Interviewer: The target is YscG, a type 3 secretion system chaperone from Yersinia enterocolitica: MKYKLNVLLAEIALIGTGNHCHEEANCIAEWLHLKGEEEAVQLIQLSSLMNRGDYASALQQGNKSTYPDLEPWLALCEYRLGLGNALESRLNRLATSQDPRIQTFVNGMKEQLKT

The starting antibody Fv is: VH: EVQLVQSGAEVKKPGSSVKVSCKASGGIFRDYAISWVRQAPGQGLEWMGVILPGHDLTDYAQKFQGRVTITADESTSTAYMELSSLRSEDTAVYYCARRPLNTEDLYFDYWGQGTLVTVSS VL: NFMLTQPHSVSESPGKTVTISCTRSSGSISSKLLQWYQQRPGSAPTTVIYRANERFSGVPDRFSGSIDSSSNSASLTISGLKTEDEADYYCQSLDGGTRYWVFGGGTKLTVL

A model of the two together, with the target as the first chain:
């Protein structure tokens, strides 16, 4: 089976943060924390903050993390907050990633910045 | 009523530092970004940098990187701008200006009254 | 990086109409990210127009803004000029690359 219960719950929690179910998503994140799924916990918390418009708290919290998959979310926070030097620095670092999803994100964000 | 009240004029010698304050009232301090903009005599406006109070997030224009430090104190609703290694070219009026964080609009809604900093020997 | 170029000064008589231009040197001018500020002598700037054509609270409807993509420029138009409109006017935009604010050089409006 390709999906474990923890992955399914993280996906449900993320959907919940996009639909004003922040308390419910937080309950799932607390359970995932007890299971040691800290990257998923961080992603759910970031998503909840960003969907509530609190990009500053999301960036502040996410900057304490070392999880590579959070980087595009932090770049979006910097973009929304108007933190241009921080965003440029992050995109330049991400440009060397071998992950095709990160490369696609970097190229798309750089195109957005030309407008 | 929204007000941004800045500290008084200063006269400084080359090579020294200046720290200008900007006390915000009328609203929740952490809901706004505070930018610093300067204006040399007879010249236009120049953006220096920004702080997001309460989140300790800062960003600086490349020209001022390494010489400017912007800080904030939530308990007093006050932002500070410190410019070091002052030169005569740093003689200007320094303004703080605020921007709401909860909107996609990236314009300054209110400005402080300005602080004249004169750098002379 | 880009520059916003404004005329150094413009003048016109009370009751007439003046237009102040703001030309972007490189990259396309954006209506979402273009503002106009008024600075009366000895005073701090105040917001007049945001998003190229939206009036800030309390700004009279004789102030209007527009974009001309063919000339890569924005315009501030003031109709029914009053002596109180005598001020410096600055356009402002966000640099797409550095995401920091660029101001135009300013235009001194004299009402004769």
């Amino acid at each position: 089976m390709k999906y474990k219960l923890n992955v399914l719950l993280a996906e449900i929690a993320l959907i919940g943060t996009g639909n004003h179910c922040h308390e419910e998503a937080n309950c799932i994140a607390e359970w995932l924390h007890l299971k040691g799924e800290e990257e998923a916990v961080q992603l759910i918390q970031l998503s909840s903050l960003m969907n509530r418009g609190d990009y500053a708290s999301a960036l502040q919290q996410g900057n304490k993390s070392t999880y590579p998959d959070l980087e595009p979310w932090l770049a979006l926070c910097e973009y929304r907050l108007g933190l241009g030097n921080a965003l440029e620095s992050r995109l330049n670092r991400l440009a060397t990633s071998q992950d095709p999803r990160i490369q696609t994100f970097v190229n798309g964000m750089k195109e957005q910045l030309k407008t | 009523e929204v007000q941004l009240v800045q500290s008084g004029a200063e006269v400084k010698k080359p090579g020294s530092s200046v720290k200008v304050s900007c006390k915000a009232s009328g609203g929740i301090f952490r809901d706004y970004a505070i930018s610093w903009v300067r204006q040399a005599p007879g010249q236009g406006l120049e953006w220096m940098g920004v702080i997001l109070p309460g989140h300790d997030l800062t960003d600086y224009a490349q020209k001022f990187q390494g010489r400017v430090t912007i800080t904030a104190d939530e308990s007093t609703s006050t932002a500070y701008m410190e410019l070091s290694s002052l030169r005569s070219e740093d003689t200007a009026v320094y303004y703080c200006a605020r921007r709401p964080l909860n909107t996609e609009d990236l314009y300054f809604d209110y400005w402080g009254q300005g602080t004249l900093v004169t750098v002379s020997s | 990086n880009f520059m916003l170029t404004q005329p150094h000064s413009v003048s016109e008589s009370p009751g007439k109409t003046v237009t102040i231009s703001c030309t972007r040197s490189s990259g396309s001018i954006s209506s979402k990210l273009l503002q106009w500020y008024q600075q009366r002598p000895g005073s701090a700037p105040t917001t007049v127009i945001y998003r190229a054509n939206e009036r800030f609270s309390g700004v009279p409807d004789r102030f209007s803004g527009s974009i001309d993509s063919s000339s890569n420029s924005a315009s501030l138009t003031i109709s029914g000029l009053k002596t109180e409109d005598e001020a410096d006017y600055y356009c402002q935009s966000l640099d797409g690359g550095t995401r920091y604010w660029v101001f135009g050089g300013g235009t001194k409006l004299t009402v004769l």

Designer: Every structure and binding change here is a computational prediction, not an observation.

Interviewer: With each chain numbered sequentially, H: for heavy, L: for light and target residues unprefixed, the first trial pairs H:H55Y with H:L106F. What happens?

Designer: The pair is predicted to bind better and becomes the template for further swaps. In CDR-H2, tyrosine keeps histidine's contacts with A56 and S57 and also rests against Q60, but loses the S57 hydrogen bond. In CDR-H3, phenylalanine lies against L81 and G82, whereas leucine only grazes R80. Broader packing may help, but this trial cannot separate the swaps.

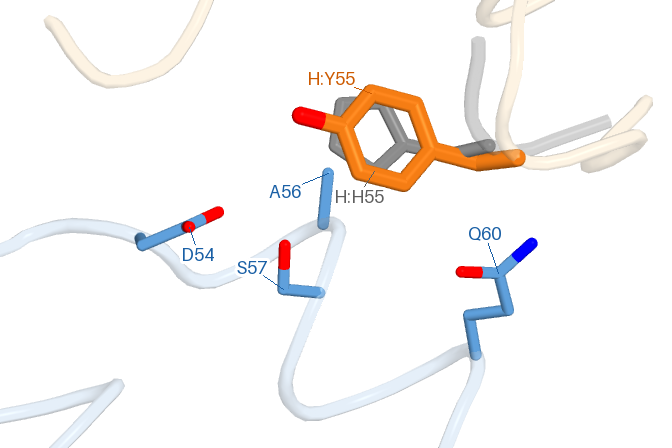
H:H55Y, with the old side chain gray, the new one orange, and target residues A56, S57 and Q60 blue. Throughout, dashed lines are the polar contacts of just the one model drawn; only those that persist from model to model count as bonds in the text.

Interviewer: What about L:R99V in CDR-L3?

Designer: Predicted affinity hardly changes, so the template stays. Valine keeps arginine's G84 contact and adds Y79 and G82, with no evident benefit.

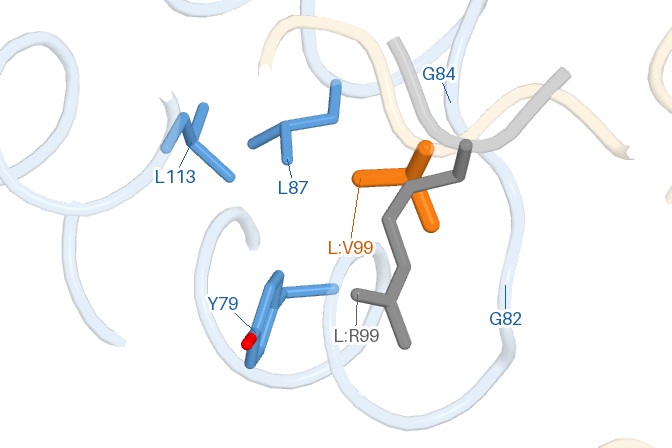
L:R99V beside Y79, G82 and G84.

Interviewer: And H:L52I in CDR-H2?

Designer: It is predicted to weaken binding. Isoleucine touches L83 as well as leucine's partner L81, but elsewhere hydrogen bonds to Q60 and A86 disappear, along with the salt bridge from H:E104 to R80. Branching nearer the backbone may disturb the loop's fit.

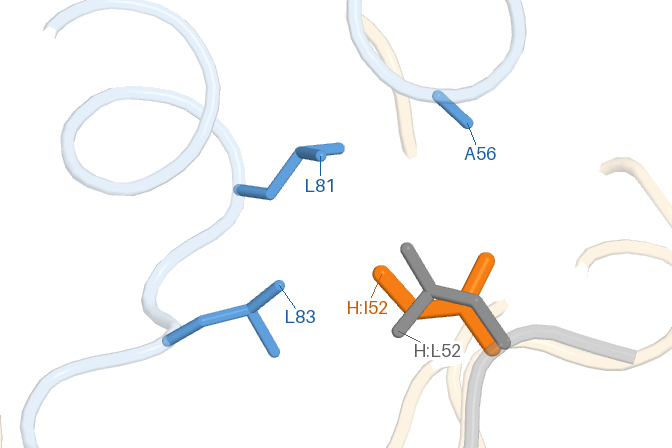
H:L52I with A56, L81 and L83.

Interviewer: What does H:D59K do in the same loop?

Designer: Predicted affinity decreases sharply. Aspartate sits against L83 and N85 and hydrogen-bonds to the backbone of G84, N85 and A86. With lysine, the complex cannot be modelled reliably. The likely reason is that a carboxylate accepts hydrogen bonds from backbone amides, which positively charged lysine cannot do.

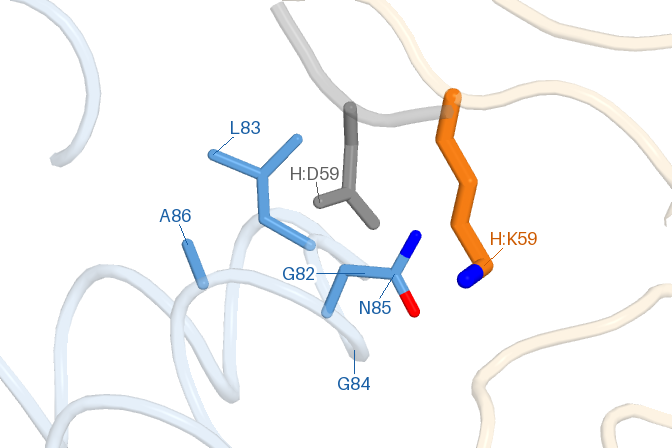
H:D59K near G84, N85 and A86.

Interviewer: How does H:F106M fare?

Designer: It is about level by the score, and phenylalanine stays. Methionine only brushes R80, L81 and G82, making looser contact than the ring, so an aromatic group seems optional.

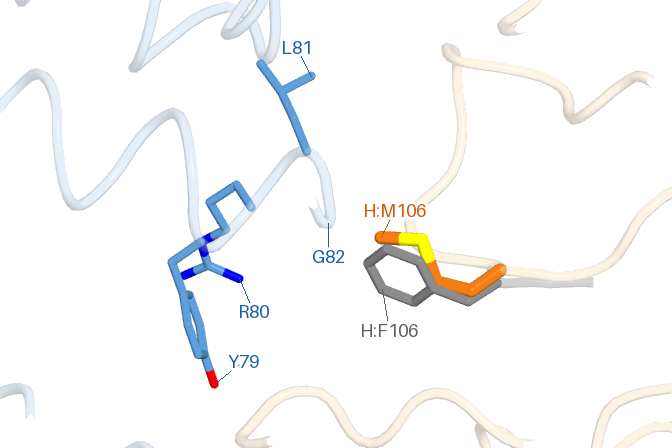
H:F106M alongside R80, L81 and G82.

Interviewer: Back in CDR-H2, what about H:L52A?

Designer: It is predicted to bind far worse, and no dependable bound arrangement emerges. Alanine is probably too short to replace leucine against L81. Together with isoleucine, this suggests that both size and shape matter in this hydrophobic contact.

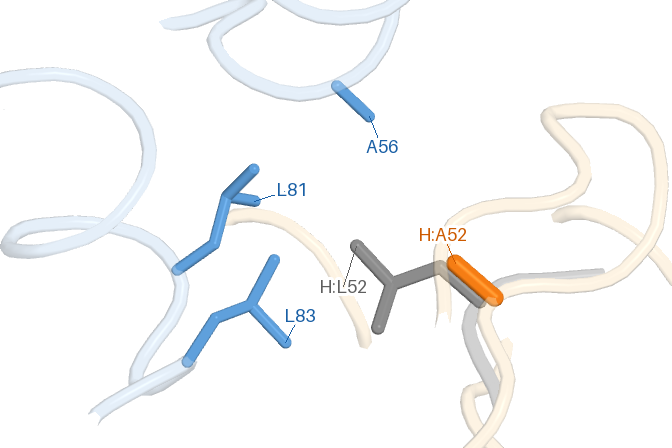
H:L52A near A56, L81 and L83.

Interviewer: And H:T103E in CDR-H3?

Designer: Predicted binding is much the same, so threonine remains. It skims R80, whereas glutamate leans on the target's Y55. The light chain gains hydrogen bonds while H:E104 loses its salt bridge, perhaps an even trade.

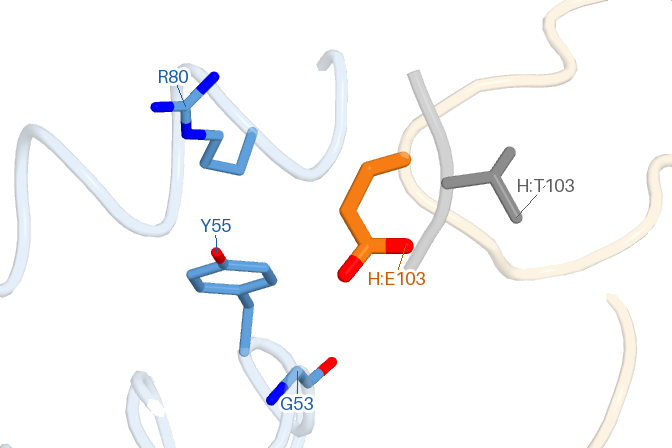
H:T103E with the target's G53, Y55 and R80.

Interviewer: Next door, what does H:N102W do?

Designer: It leaves predicted affinity about unchanged and is not kept. Asparagine touches G53 and hydrogen-bonds to the backbone of the target's Y55. Tryptophan instead lies across D54 and A56, so there seems to be room for bulk but no reward.

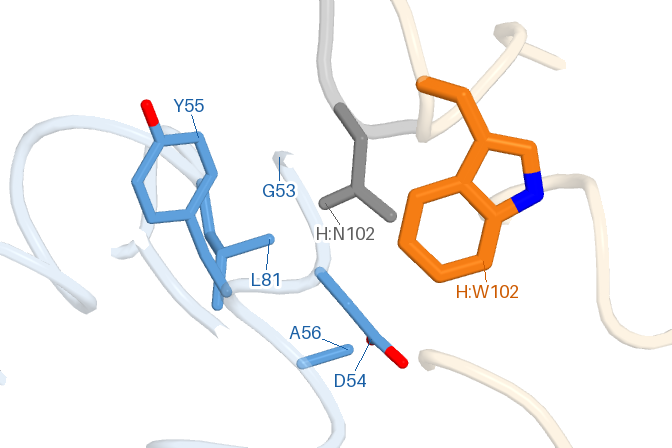
H:N102W beside the target's G53, D54, Y55 and A56.

Interviewer: What happens with L:R99L?

Designer: It is inferior by the score. Leucine reaches Y79, L87 and L113 besides arginine's partner G84. The contacts do not explain why it does worse when valine is tolerated.

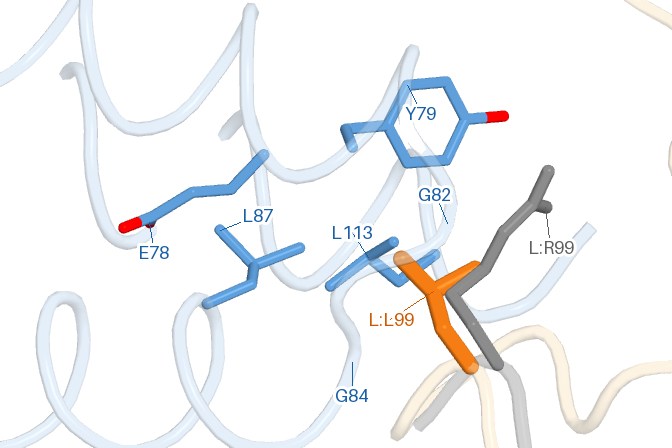
L:R99L among Y79, G84, L87 and L113.

Interviewer: And H:Y55G?

Designer: That is predicted to weaken binding greatly. Tyrosine covers A56, S57 and Q60, while glycine scarcely reaches Q60 and loses the backbone hydrogen bond to it. Removing the ring probably both uncovers this helical patch and loosens the loop.

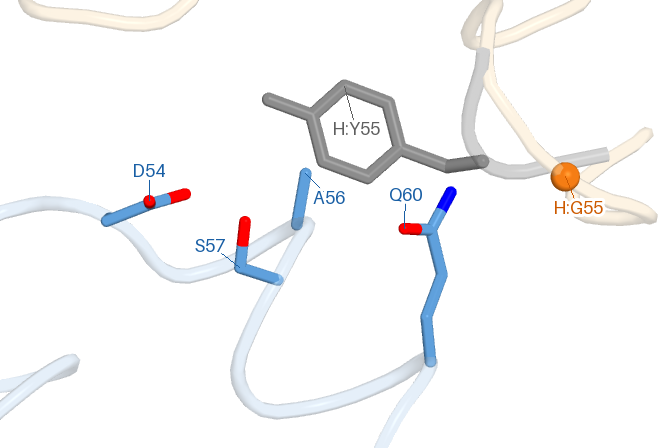
H:Y55G facing A56, S57 and Q60.

Interviewer: How about L:G96D in CDR-L3?

Designer: Predicted affinity increases, making this the template. Glycine only grazes L113, whereas aspartate uses its backbone to hydrogen-bond to Y79. L:R99 also bonds to the Y79 backbone, and H:T103 settles against the target's Y55 and R80, although the H:E104 salt bridge goes. The gain may owe more to loop positioning than to charge.

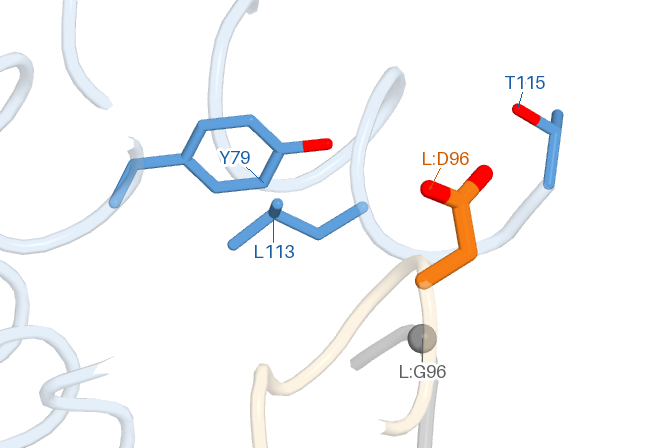
L:G96D near Y79, L113 and T115.

Interviewer: What comes of combining H:R99S and L:Y100A?

Designer: The pair roughly ties with the template by the score and is not adopted. In CDR-H3, arginine's hydrogen bond to the L81 backbone goes. In CDR-L3, so do tyrosine's contacts with G84 and N85 and its bond to E88. Neither replacement holds a steady contact, so these interactions appear dispensable.

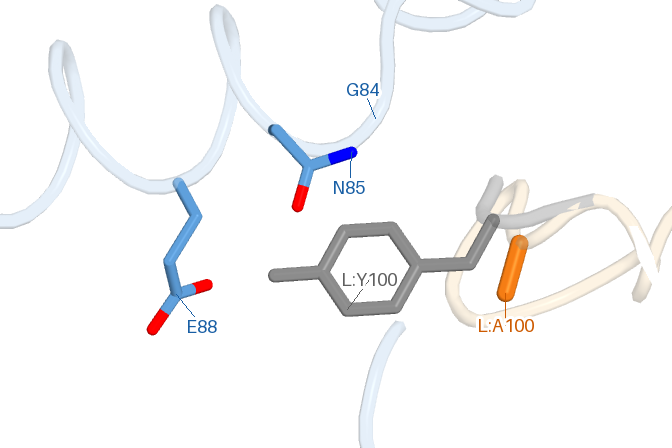
L:Y100A with G84, N85 and E88.

Interviewer: And L:G97F?

Designer: It is predicted to bind about as well, so glycine stays. Where glycine brushes Y79 and L113, phenylalanine spreads over M109, K110, Q112 and L113. Covering the target's C-terminal end brings no apparent advantage.

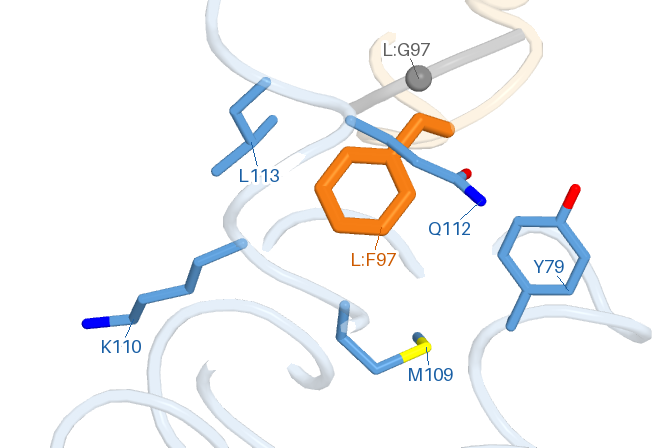
L:G97F alongside M109, K110, Q112 and L113.

Interviewer: What does L:R99A do?

Designer: Predicted affinity decreases steeply, with no reliable placement of the binder. In this template, arginine lies along Y79, G82 and G84 and hydrogen-bonds to the Y79 backbone. Alanine may be too small to support the loop. Valine's neutral result on the earlier template cautions against crediting charge alone.

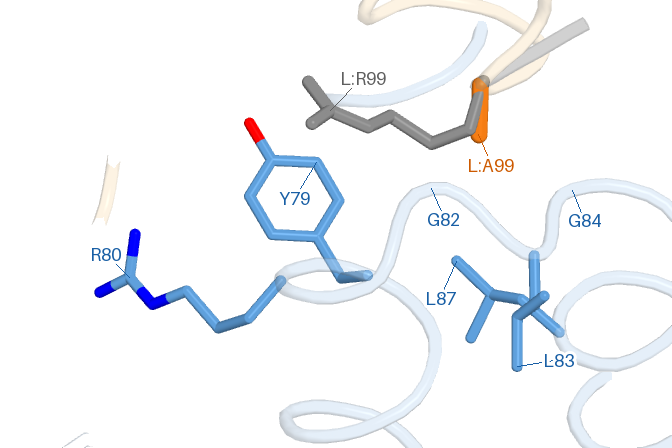
L:R99A near Y79, G82 and G84.

Interviewer: What if H:Y55H restores the starting residue?

Designer: Predicted binding holds steady, and tyrosine is retained. Histidine covers the same A56, S57 and Q60 patch and adds a hydrogen bond to S57. Either ring seems adequate, which points to H:L106F as the source of the first trial's gain, though the template has since changed.

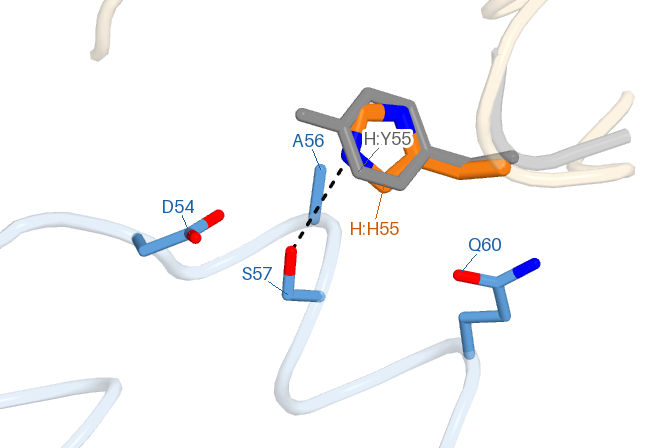
H:Y55H beside A56, S57 and Q60.

Interviewer: And L:L94H in CDR-L3?

Designer: It is predicted to bind worse. Leucine just reaches G82, and histidine has no lasting contact. Meanwhile, L:D96 loses its bond to Y79, and H:T103 its packing against the target's Y55 and R80. Leucine may therefore matter indirectly, by positioning the loops.

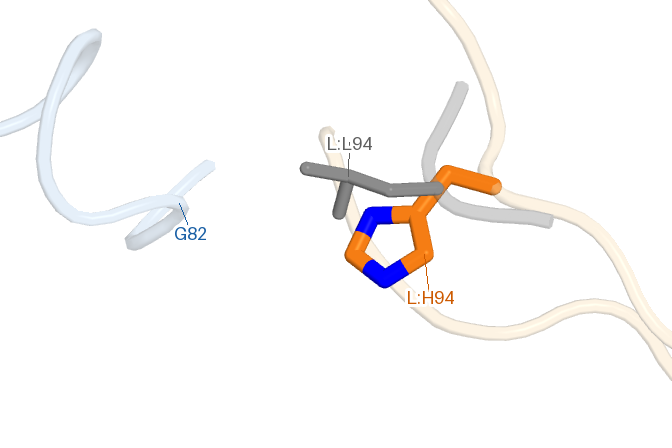
L:L94H with G82.

Interviewer: How does H:T103S compare?

Designer: It is essentially equal by the score, leaving the template as it is. Serine preserves the contacts with the target's Y55 and R80, including the hydrogen bond to R80, so threonine's methyl group seems unnecessary.

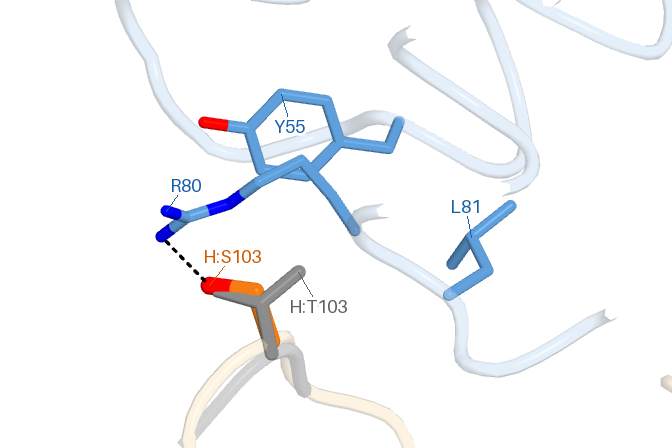
H:T103S near the target's Y55, R80 and L81.

Interviewer: What about H:Y55W together with L:D96W?

Designer: They are far inferior by the score. H:W55 keeps tyrosine's contacts and adds a bond to S57. L:W96 trades the backbone hydrogen bond to Y79 for packing against Y79, G82, G84, L87 and L113. The binder shifts, losing the H:T103 packing and a bond from H:D59 to N85. Excess bulk may displace it, but neither swap can be blamed alone.

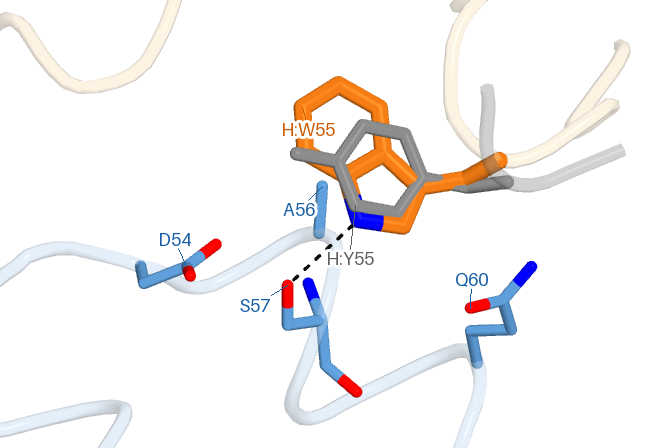
H:Y55W facing A56, S57 and Q60.

Interviewer: And L:T98G in CDR-L3?

Designer: It is predicted to strengthen binding and is kept. Threonine only skims G84 and L113, whereas glycine and its neighbour L:G97 both form backbone-to-backbone hydrogen bonds with G84. L:D96 now bonds to Y79 through its side chain, while L:R99 lets go of Y79. Glycine's flexibility probably lets the two backbones meet.

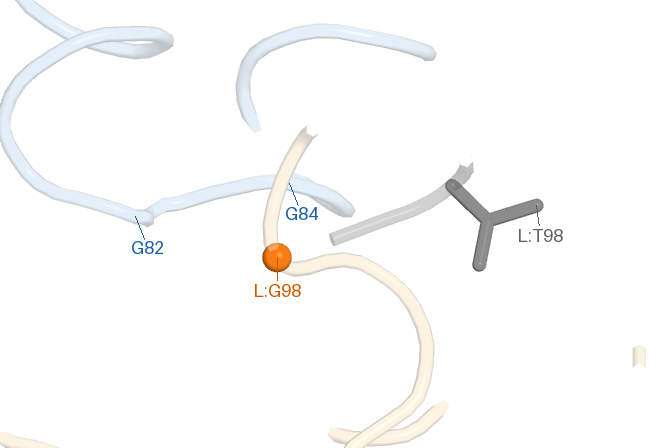
L:T98G near G82 and G84, with the old binder laid onto the new pose.

Interviewer: Which design is best overall?

Designer: The one carrying H:H55Y, H:L106F, L:G96D and L:T98G. It has a confidently modelled interface and is predicted to bind far better than the start: VH: EVQLVQSGAEVKKPGSSVKVSCKASGGIFRDYAISWVRQAPGQGLEWMGVILPGYDLTDYAQKFQGRVTITADESTSTAYMELSSLRSEDTAVYYCARRPLNTEDFYFDYWGQGTLVTVSS VL: NFMLTQPHSVSESPGKTVTISCTRSSGSISSKLLQWYQQRPGSAPTTVIYRANERFSGVPDRFSGSIDSSSNSASLTISGLKTEDEADYYCQSLDDGGRYWVFGGGTKLTVL

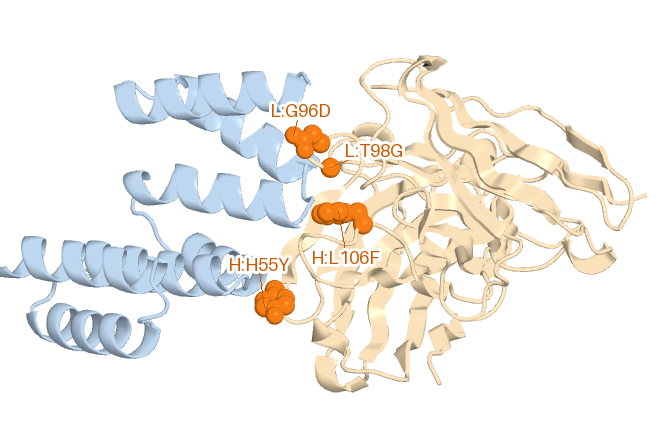
The final complex, with the target pale blue, the binder pale orange and side chains that differ from the start as orange spheres.

Interviewer: So what does this target want from a binder?

Designer: The predictions favor a close fit to the stretch from Y79 to A86, especially its backbone. That means aspartate at H:59 to accept hydrogen bonds, leucine at H:52 against L81, and phenylalanine or methionine at H:106 nearby. On the A56, S57 and Q60 patch, they favor a tyrosine or histidine ring at H:55.

In CDR-L3, they favor leucine at L:94, aspartate at L:96 beside Y79, and glycine at L:98 against G84. Arginine suits L:99, where it ends up in a salt bridge with E88. H:102, H:103 and L:97 appear more tolerant.

They argue against lysine at H:59, isoleucine at H:52, histidine at L:94, leucine at L:99, paired tryptophans at H:55 and L:96, and very small residues at H:52, H:55 or L:99. Simply touching more of the target does not reliably increase predicted affinity.